Pairing a minibinder with the strand edge of a YkgJ family protein

An exposed β-strand poses an awkward chemical problem. Its backbone offers hydrogen bonds to almost any partner strand, so a binder must get its selectivity from side chains that fit the surrounding mix of greasy and polar groups. Here the strand belongs to a YkgJ family cysteine cluster protein from a Xanthomonadales bacterium.

Target sequence: MTERSCGPCTACCEGWLMSRHIEMSPGQPCQHCTRQGCAIYDERPEDPCRTFVCGWLQADSPLPEQLRPDLSGVVVMLDRKWRGRRIIKATPAGWTIPPDTLEKLMALARERSLPLTYLENLQKDGRYIGYRQMGYGPPEFVQAVQRSIGPSDIRVI

Starting binder: NFVLDSDDVSFSPEQIELIEEAIREIEEEYPGVDFVKARYNDTTLRVYLFDPESGTNFIIRYDKELNVLVLVILKPYDDSGWSLVEFIFIFN

The two are predicted to dock like this:
Amino acid sequence: MTERSCGPCTACCEGWLMSRHIEMSPGQPCQHCTRQGCAIYDERPEDPCRTFVCGWLQADSPLPEQLRPDLSGVVVMLDRKWRGRRIIKATPAGWTIPPDTLEKLMALARERSLPLTYLENLQKDGRYIGYRQMGYGPPEFVQAVQRSIGPSDIRVI
Amino acid sequence: NFVLDSDDVSFSPEQIELIEEAIREIEEEYPGVDFVKARYNDTTLRVYLFDPESGTNFIIRYDKELNVLVLVILKPYDDSGWSLVEFIFIFN
Repeated sequence: MTERSCGPCTACCEGWLMSRHIEMSPGQPCQHCTRQGCAIYDERPEDPCRTFVCGWLQADSPLPEQLRPDLSGVVVMLDRKWRGRRIIKATPAGWTIPPDTLEKLMALARERSLPLTYLENLQKDGRYIGYRQMGYGPPEFVQAVQRSIGPSDIRVI
Repeated sequence: NFVLDSDDVSFSPEQIELIEEAIREIEEEYPGVDFVKARYNDTTLRVYLFDPESGTNFIIRYDKELNVLVLVILKPYDDSGWSLVEFIFIFN
């Protein structure tokens, strides 16, 4: 079994995974993010930096080598649930998920019979202005999402 | 081309423009889209649209207390029997 490491990947600190504990957002990377990685790697805060493991890096990950976030443009999470339902969650390592990568994720979702949730970051003149959140799934998932439409229920985690 | 009740002043012209801008963006991608209905209360305005060519439904929801516009896009099922639901959040 080959153990994985982040290697040259810095997607997690580039701002695409927003957190209330770290000042970063789309277009505004973490202040400690460098081209060579985290400048304070050994002093990273526990949440989110030390506890987050993307789906590509997890033990026995089913994700192929080309889905490493810096190669694919996407951070995939396989440990997420929505209302008790297991889902595949994907966050772009960029403004949008590359179309070829998205097609692969949709095929994976169908193969595993797990809904896919993902987002795209919206910008105006380089400034983050919002996001698109998408849910791709079978009828029972889509109907459940439709029944949940309201301010607190719109988000798909 | 949506219409609120003629005497409703619960929403400012600027707030209505946010919705009209969203409608124009929908019309650019879906030129044949039809207005279905609008629903509102003191804080929330919802506009429903439907594109008969693609079978896509649209819900534009604006909440003035949160100052958030959400566009919900409900796509028809694909060849695998699965569908895409999209939520677009614009923070104002």

All structures and binding changes described here are computed predictions, not experimental observations. The binder has 92 residues, so every residue numbered above 100 is the target's. The binder's fifth strand pairs with the target from Ile129 to Gly137, with helices and loops close by. Each mutant is compared with the parent, the best design up to that point.

The first edit is Phe89→Ile, in the pairing strand, where phenylalanine makes a backbone hydrogen bond to the target's Tyr131 and packs against Tyr131 and Ile154. The prediction is no change in binding, and the parent stays. Isoleucine keeps the same contacts, which suggests that an aromatic ring is dispensable here.

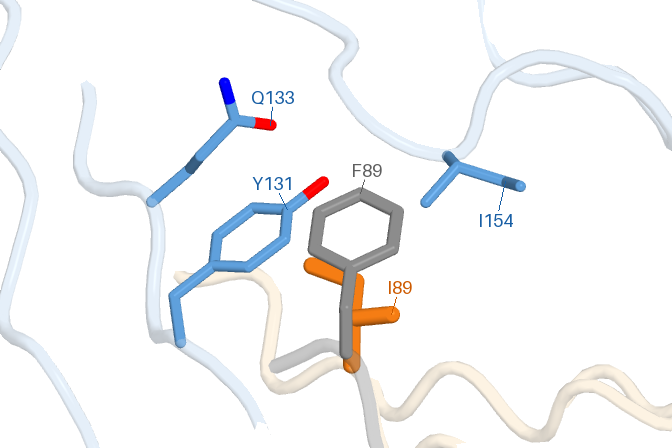
Phe89→Ile beside Tyr131, Gln133 and Ile154, with the old side chain gray, the new one orange and the target's residues blue. Only one of the repeated predictions is pictured each time, with dashes for its possible hydrogen bonds; the discussion ignores those that don't recur across predictions.

Ile73→Asp changes a fourth-strand residue with no lasting target contact. Should the binder carry it, its affinity is expected to hold steady. Aspartate also fails to engage the target, and the edit is left behind.

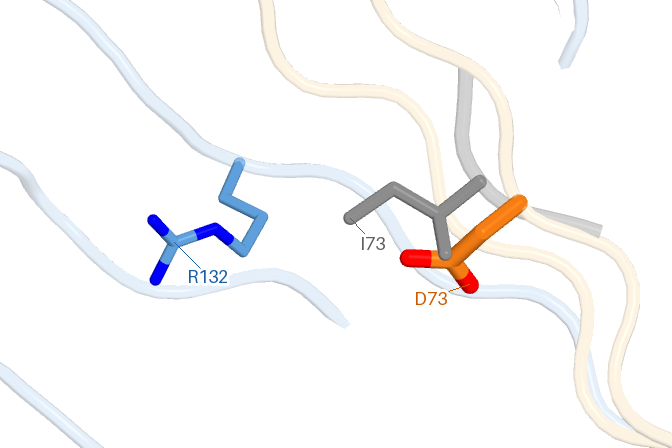
Ile73→Asp, shown with the target's Arg132.

Glu86→Tyr replaces a pairing-strand residue that forms a salt bridge with the target's Arg132 and rests against Met134. The edit compromises predicted affinity and is dropped. The mutant cannot be placed on the target with confidence, so its contacts are unknown. Losing the charge that complements Arg132 is a plausible cause.

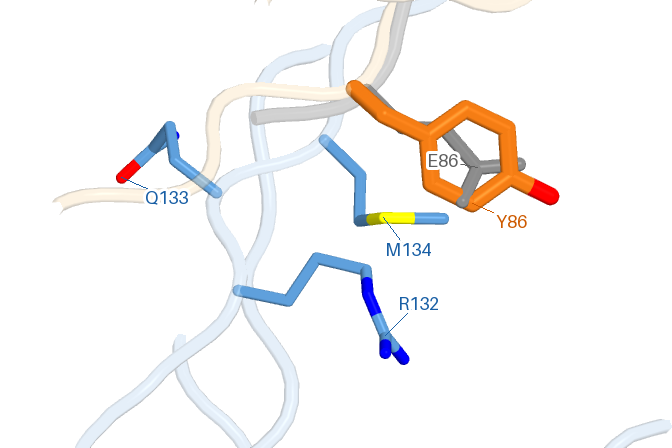
Glu86→Tyr near the target's Arg132, Gln133 and Met134.

Ser80→Thr alters a loop residue that only grazes the target's Arg110. This mutant is modelled to associate about as readily as the parent, which is retained. Threonine now leans on Arg110, and the binder's Arg61 gains a hydrogen bond to the Gly150 backbone. Extra contacts evidently need not bring a better outcome.

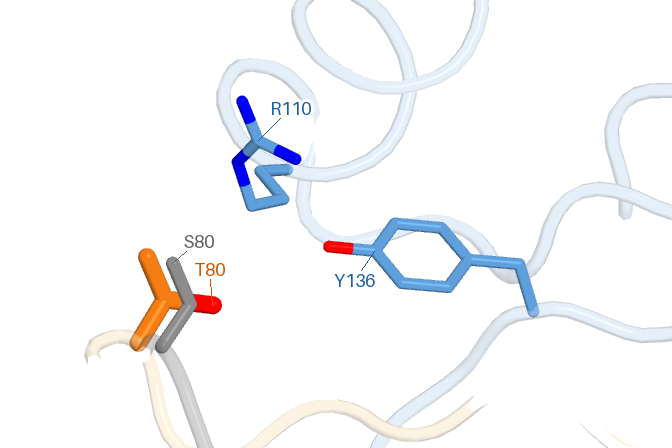
Ser80→Thr with the target's Arg110 and Tyr136.

Val85→Ile lengthens a pairing-strand residue that bonds through its backbone to the target's Gly135 and touches Val145. The computed verdict is improved binding, and this mutant becomes the parent. Isoleucine keeps those contacts and also packs against Gly135, Val142 and Gln146, probably filling spare room between the target's strand and helix. Elsewhere on the binder, Arg61 gains hydrogen bonds to the backbone of Gly150 and Asp153, and Phe87 reaches Val156.

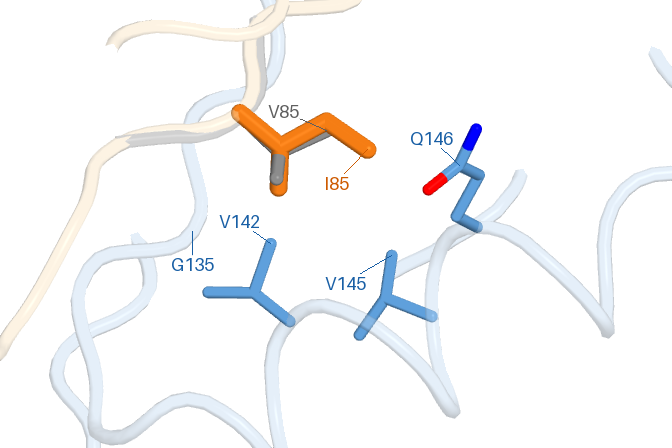
Val85→Ile among the target's Gly135, Val142, Val145 and Gln146.

On the same face of the strand comes Phe87→Ile. Phenylalanine pairs with the backbone of the target's Gln133 and packs against Val145, Ile149 and Val156. The mutant is predicted to be a far stronger binder and takes over as parent. Isoleucine keeps the backbone bond, Ile149 and Val156 but gives up Val145, so contacts alone do not explain the gain. Its compact shape may fit better, and branching at the β-carbon, next to the backbone, generally favors a strand.

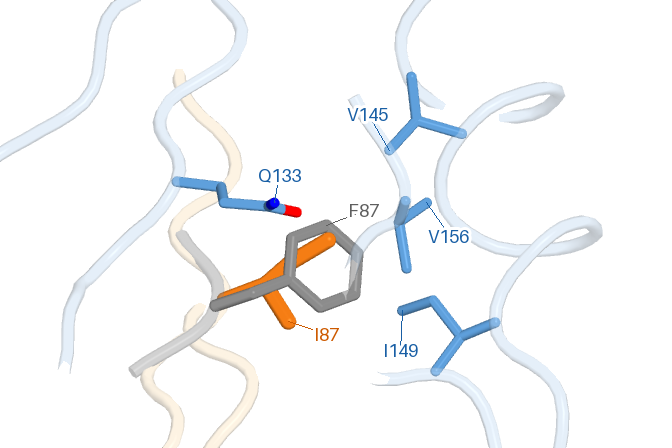
Phe87→Ile with the target's Gln133, Val145, Ile149 and Val156.

Trp82→Tyr sits in the loop leading into the pairing strand. Tryptophan nestles among the target's Ala109, Arg110, Ser113, Leu114, Pro115, Tyr136, Gly137 and Pro138. The result is a much worse binder by prediction, and tryptophan stays. Tyrosine adds hydrogen bonds to the backbone of Ala109 and Leu114 but loses touch with Ser113 and Pro115. The new bonds apparently cannot replace the broad surface that the indole ring buries.

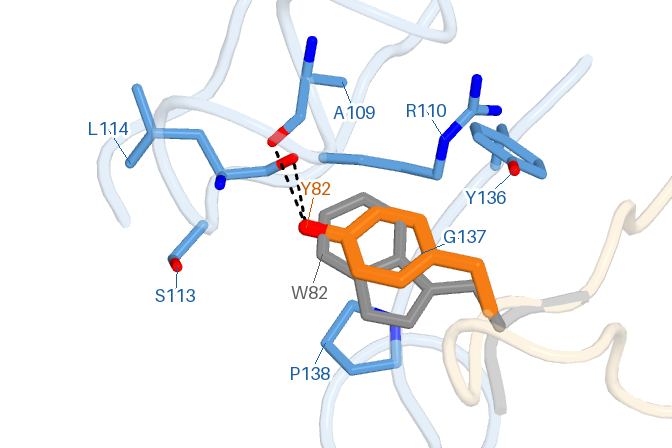
Trp82→Tyr amid the target's Ala109, Arg110, Ser113, Leu114, Tyr136, Gly137 and Pro138.

Leu74→Glu changes a fourth-strand residue lying against the target's Gln146. With this edit, affinity is expected to fall sharply, so it is discarded. Glutamate hydrogen bonds to Gln146 and touches Val142, but other contacts disappear: the binder's Arg61 with Gly150, Leu66 with Ser152, and Ile87 with Val156. A carboxylate is costly to strip of water, and pressing one against this partly greasy helix may unsettle the neighboring interface.

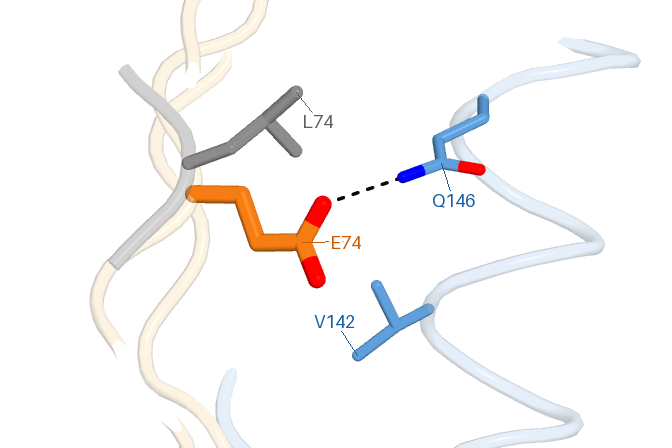
Leu74→Glu beside the target's Val142 and Gln146.

Phe91→Leu lies at the end of the pairing strand, where phenylalanine bonds to the backbone of the target's Ile129 and covers Gly130 and Tyr131. The edit weakens modelled affinity and is not kept. Leucine holds no stable contact, not even the backbone bond, and the binder's Leu74 loses Gln146. A flat ring lying over glycine, which has no side chain, may be what pins this end down.

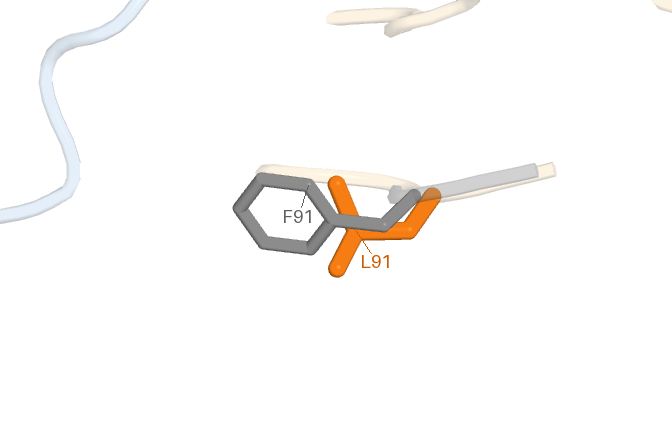
Phe91→Leu, with the old binder laid onto the new pose and no target residue close enough to draw.

Asp78→Ser shortens a loop residue that hydrogen bonds to the target's Tyr136 and packs against it. The mutant is predicted to associate much less readily than the parent, which stands. Serine makes no lasting contact. It can form hydrogen bonds in principle, but probably lacks the reach and charge that let aspartate hold the tyrosine.

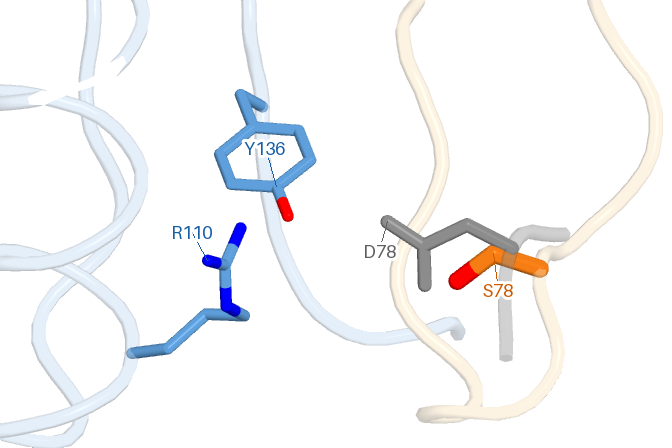
Asp78→Ser near the target's Arg110 and Tyr136.

Phe89→Thr returns to the pairing strand. In the current parent, phenylalanine bonds to the backbone of the target's Tyr131 and touches Tyr131, Gln133, Asp153 and Ile154. The predicted upshot is improved binding, making this the new parent. Threonine keeps its hold on Tyr131 and Ile154 and adds a hydrogen bond to the Ile154 backbone. It lets go of Gln133 and Asp153, and the binder's Leu84 loses Tyr118. Isoleucine, also β-branched, made no difference here, so the hydroxyl is the likely advantage, although that comparison used an earlier parent.

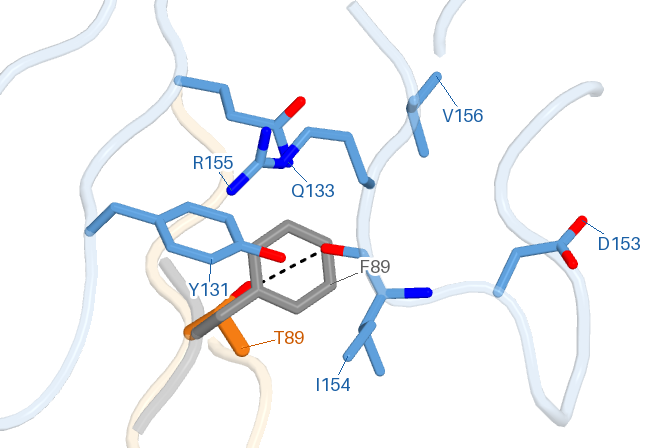
Phe89→Thr with the target's Tyr131, Gln133 and Asp153 through Val156.

Asp34→Gln is in the first strand, where aspartate has no stable target contact. The mutant is computed to be an about equally effective binder, and the parent is unchanged. Glutamine likewise stays clear of the target. The binder's Arg61 loses its bond to Asp153 and Phe91 loses Ile154, at no evident cost.

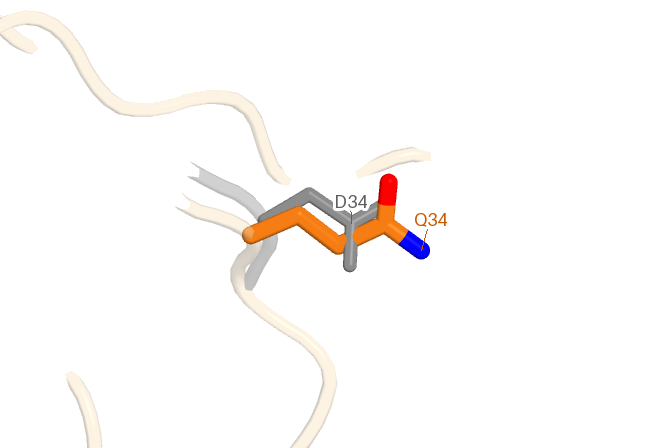
Asp34→Gln, with no target residue near enough to draw.

Arg61→Ile replaces a third-strand residue that packs against the target's Pro151 and hydrogen bonds to the backbone of Gly150 and Asp153. The prediction is a worse binder, so arginine remains. Isoleucine merely brushes Ile149, while the binder's Asp63 picks up Pro151 and Leu84 regains Tyr118. A short hydrocarbon cannot donate hydrogen bonds to the loop's carbonyls, which probably accounts for the loss.

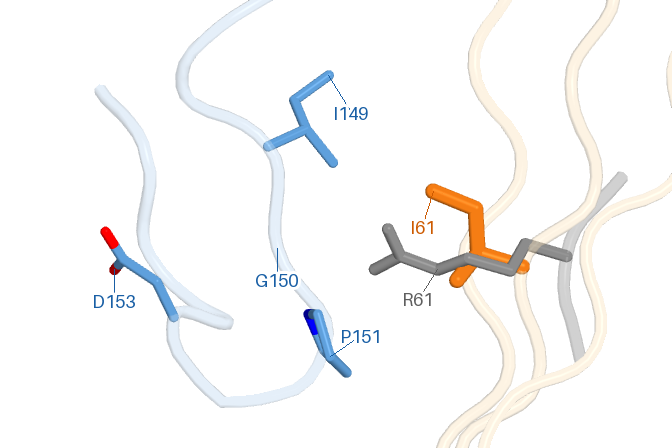
Arg61→Ile beside the target's Ile149, Gly150, Pro151 and Asp153.

Leu66→Glu alters a loop residue in only glancing contact with the target's Ser152 and Ile154. Should the binder carry it, its predicted affinity drops steeply, and the edit is rejected. Glutamate makes no steady contact, and the binder's Leu84 regains Tyr118. Such small changes do not explain the size of the effect. A negative charge may be unwelcome near the target's Asp153, or leucine may support the binder's own loop.

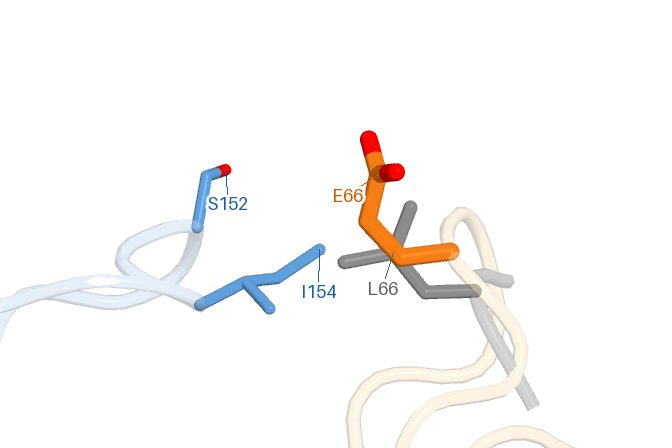
Leu66→Glu with the target's Ser152 and Ile154.

Ile87→Leu swaps one isomer for another where isoleucine pairs with the backbone of the target's Gln133 and packs against Ile149 and Val156. The edit severely compromises predicted affinity and is set aside. Leucine keeps Gln133 and Ile149 but loses Val156, and the binder shifts on the target. Its Arg61 releases Gly150, Pro151 and Asp153, while Leu84 regains Tyr118. Both leucine and phenylalanine lack a β-branch and trail isoleucine, suggesting that shape matters beyond greasiness.

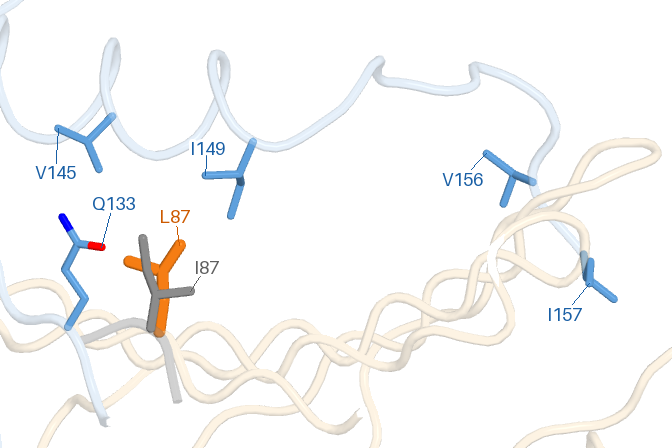
Ile87→Leu among the target's Gln133, Val145, Ile149, Val156 and Ile157.

Arg46→Glu reverses the charge of a second-strand residue that skims the target's Pro151. The mutant is expected to associate about as readily as the parent and is not adopted. Glutamate has no lasting contact, the binder's Asp78 gains packing against Tyr136, and Arg61 loses its bond to Asp153. This position seems too peripheral for its charge to matter.

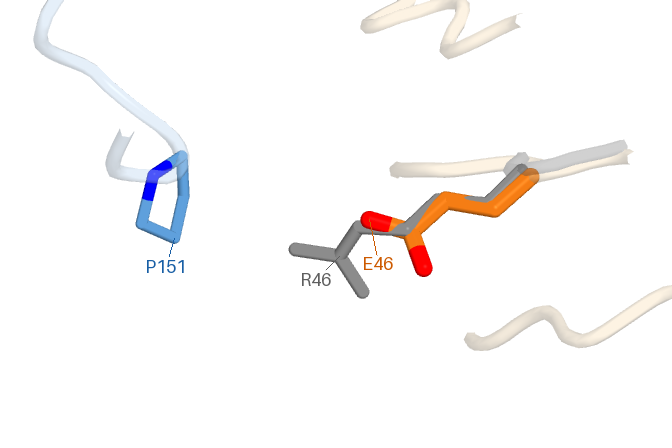
Arg46→Glu near the target's Pro151.

The best design overall is Val85→Ile + Phe87→Ile + Phe89→Thr. It is predicted to bind far better than the start, with a confidently modelled interface.

Final binder: NFVLDSDDVSFSPEQIELIEEAIREIEEEYPGVDFVKARYNDTTLRVYLFDPESGTNFIIRYDKELNVLVLVILKPYDDSGWSLIEIITIFN

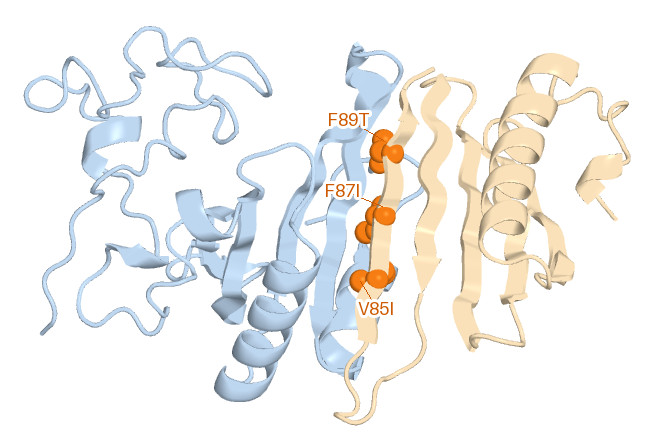
The whole final complex, with the target pale blue, the binder pale orange and the side chains that differ from the start as orange spheres.

The predictions favor a binder that pairs along the target's strand and presents β-branched side chains on one face: isoleucine at 85 against Val142 and Val145, isoleucine at 87 against Ile149 and Val156, and threonine at 89 bonding to the Ile154 backbone. They favor large aromatics at either end, with Trp82 in the hollow by Ala109 and Pro138, and Phe91 over Gly130. Around this core they prefer matched polar partners: Glu86 for the target's Arg132, Asp78 for Tyr136, and Arg61 for the loop backbone around Pro151.

The changes to avoid, by the same predictions, are shrinking those aromatics, removing those polar partners, putting leucine or phenylalanine at 87, and replacing Leu66 or Leu74 with an acid. Binder positions 34, 46, 73 and 80 tolerate the edits tried but gain nothing from them.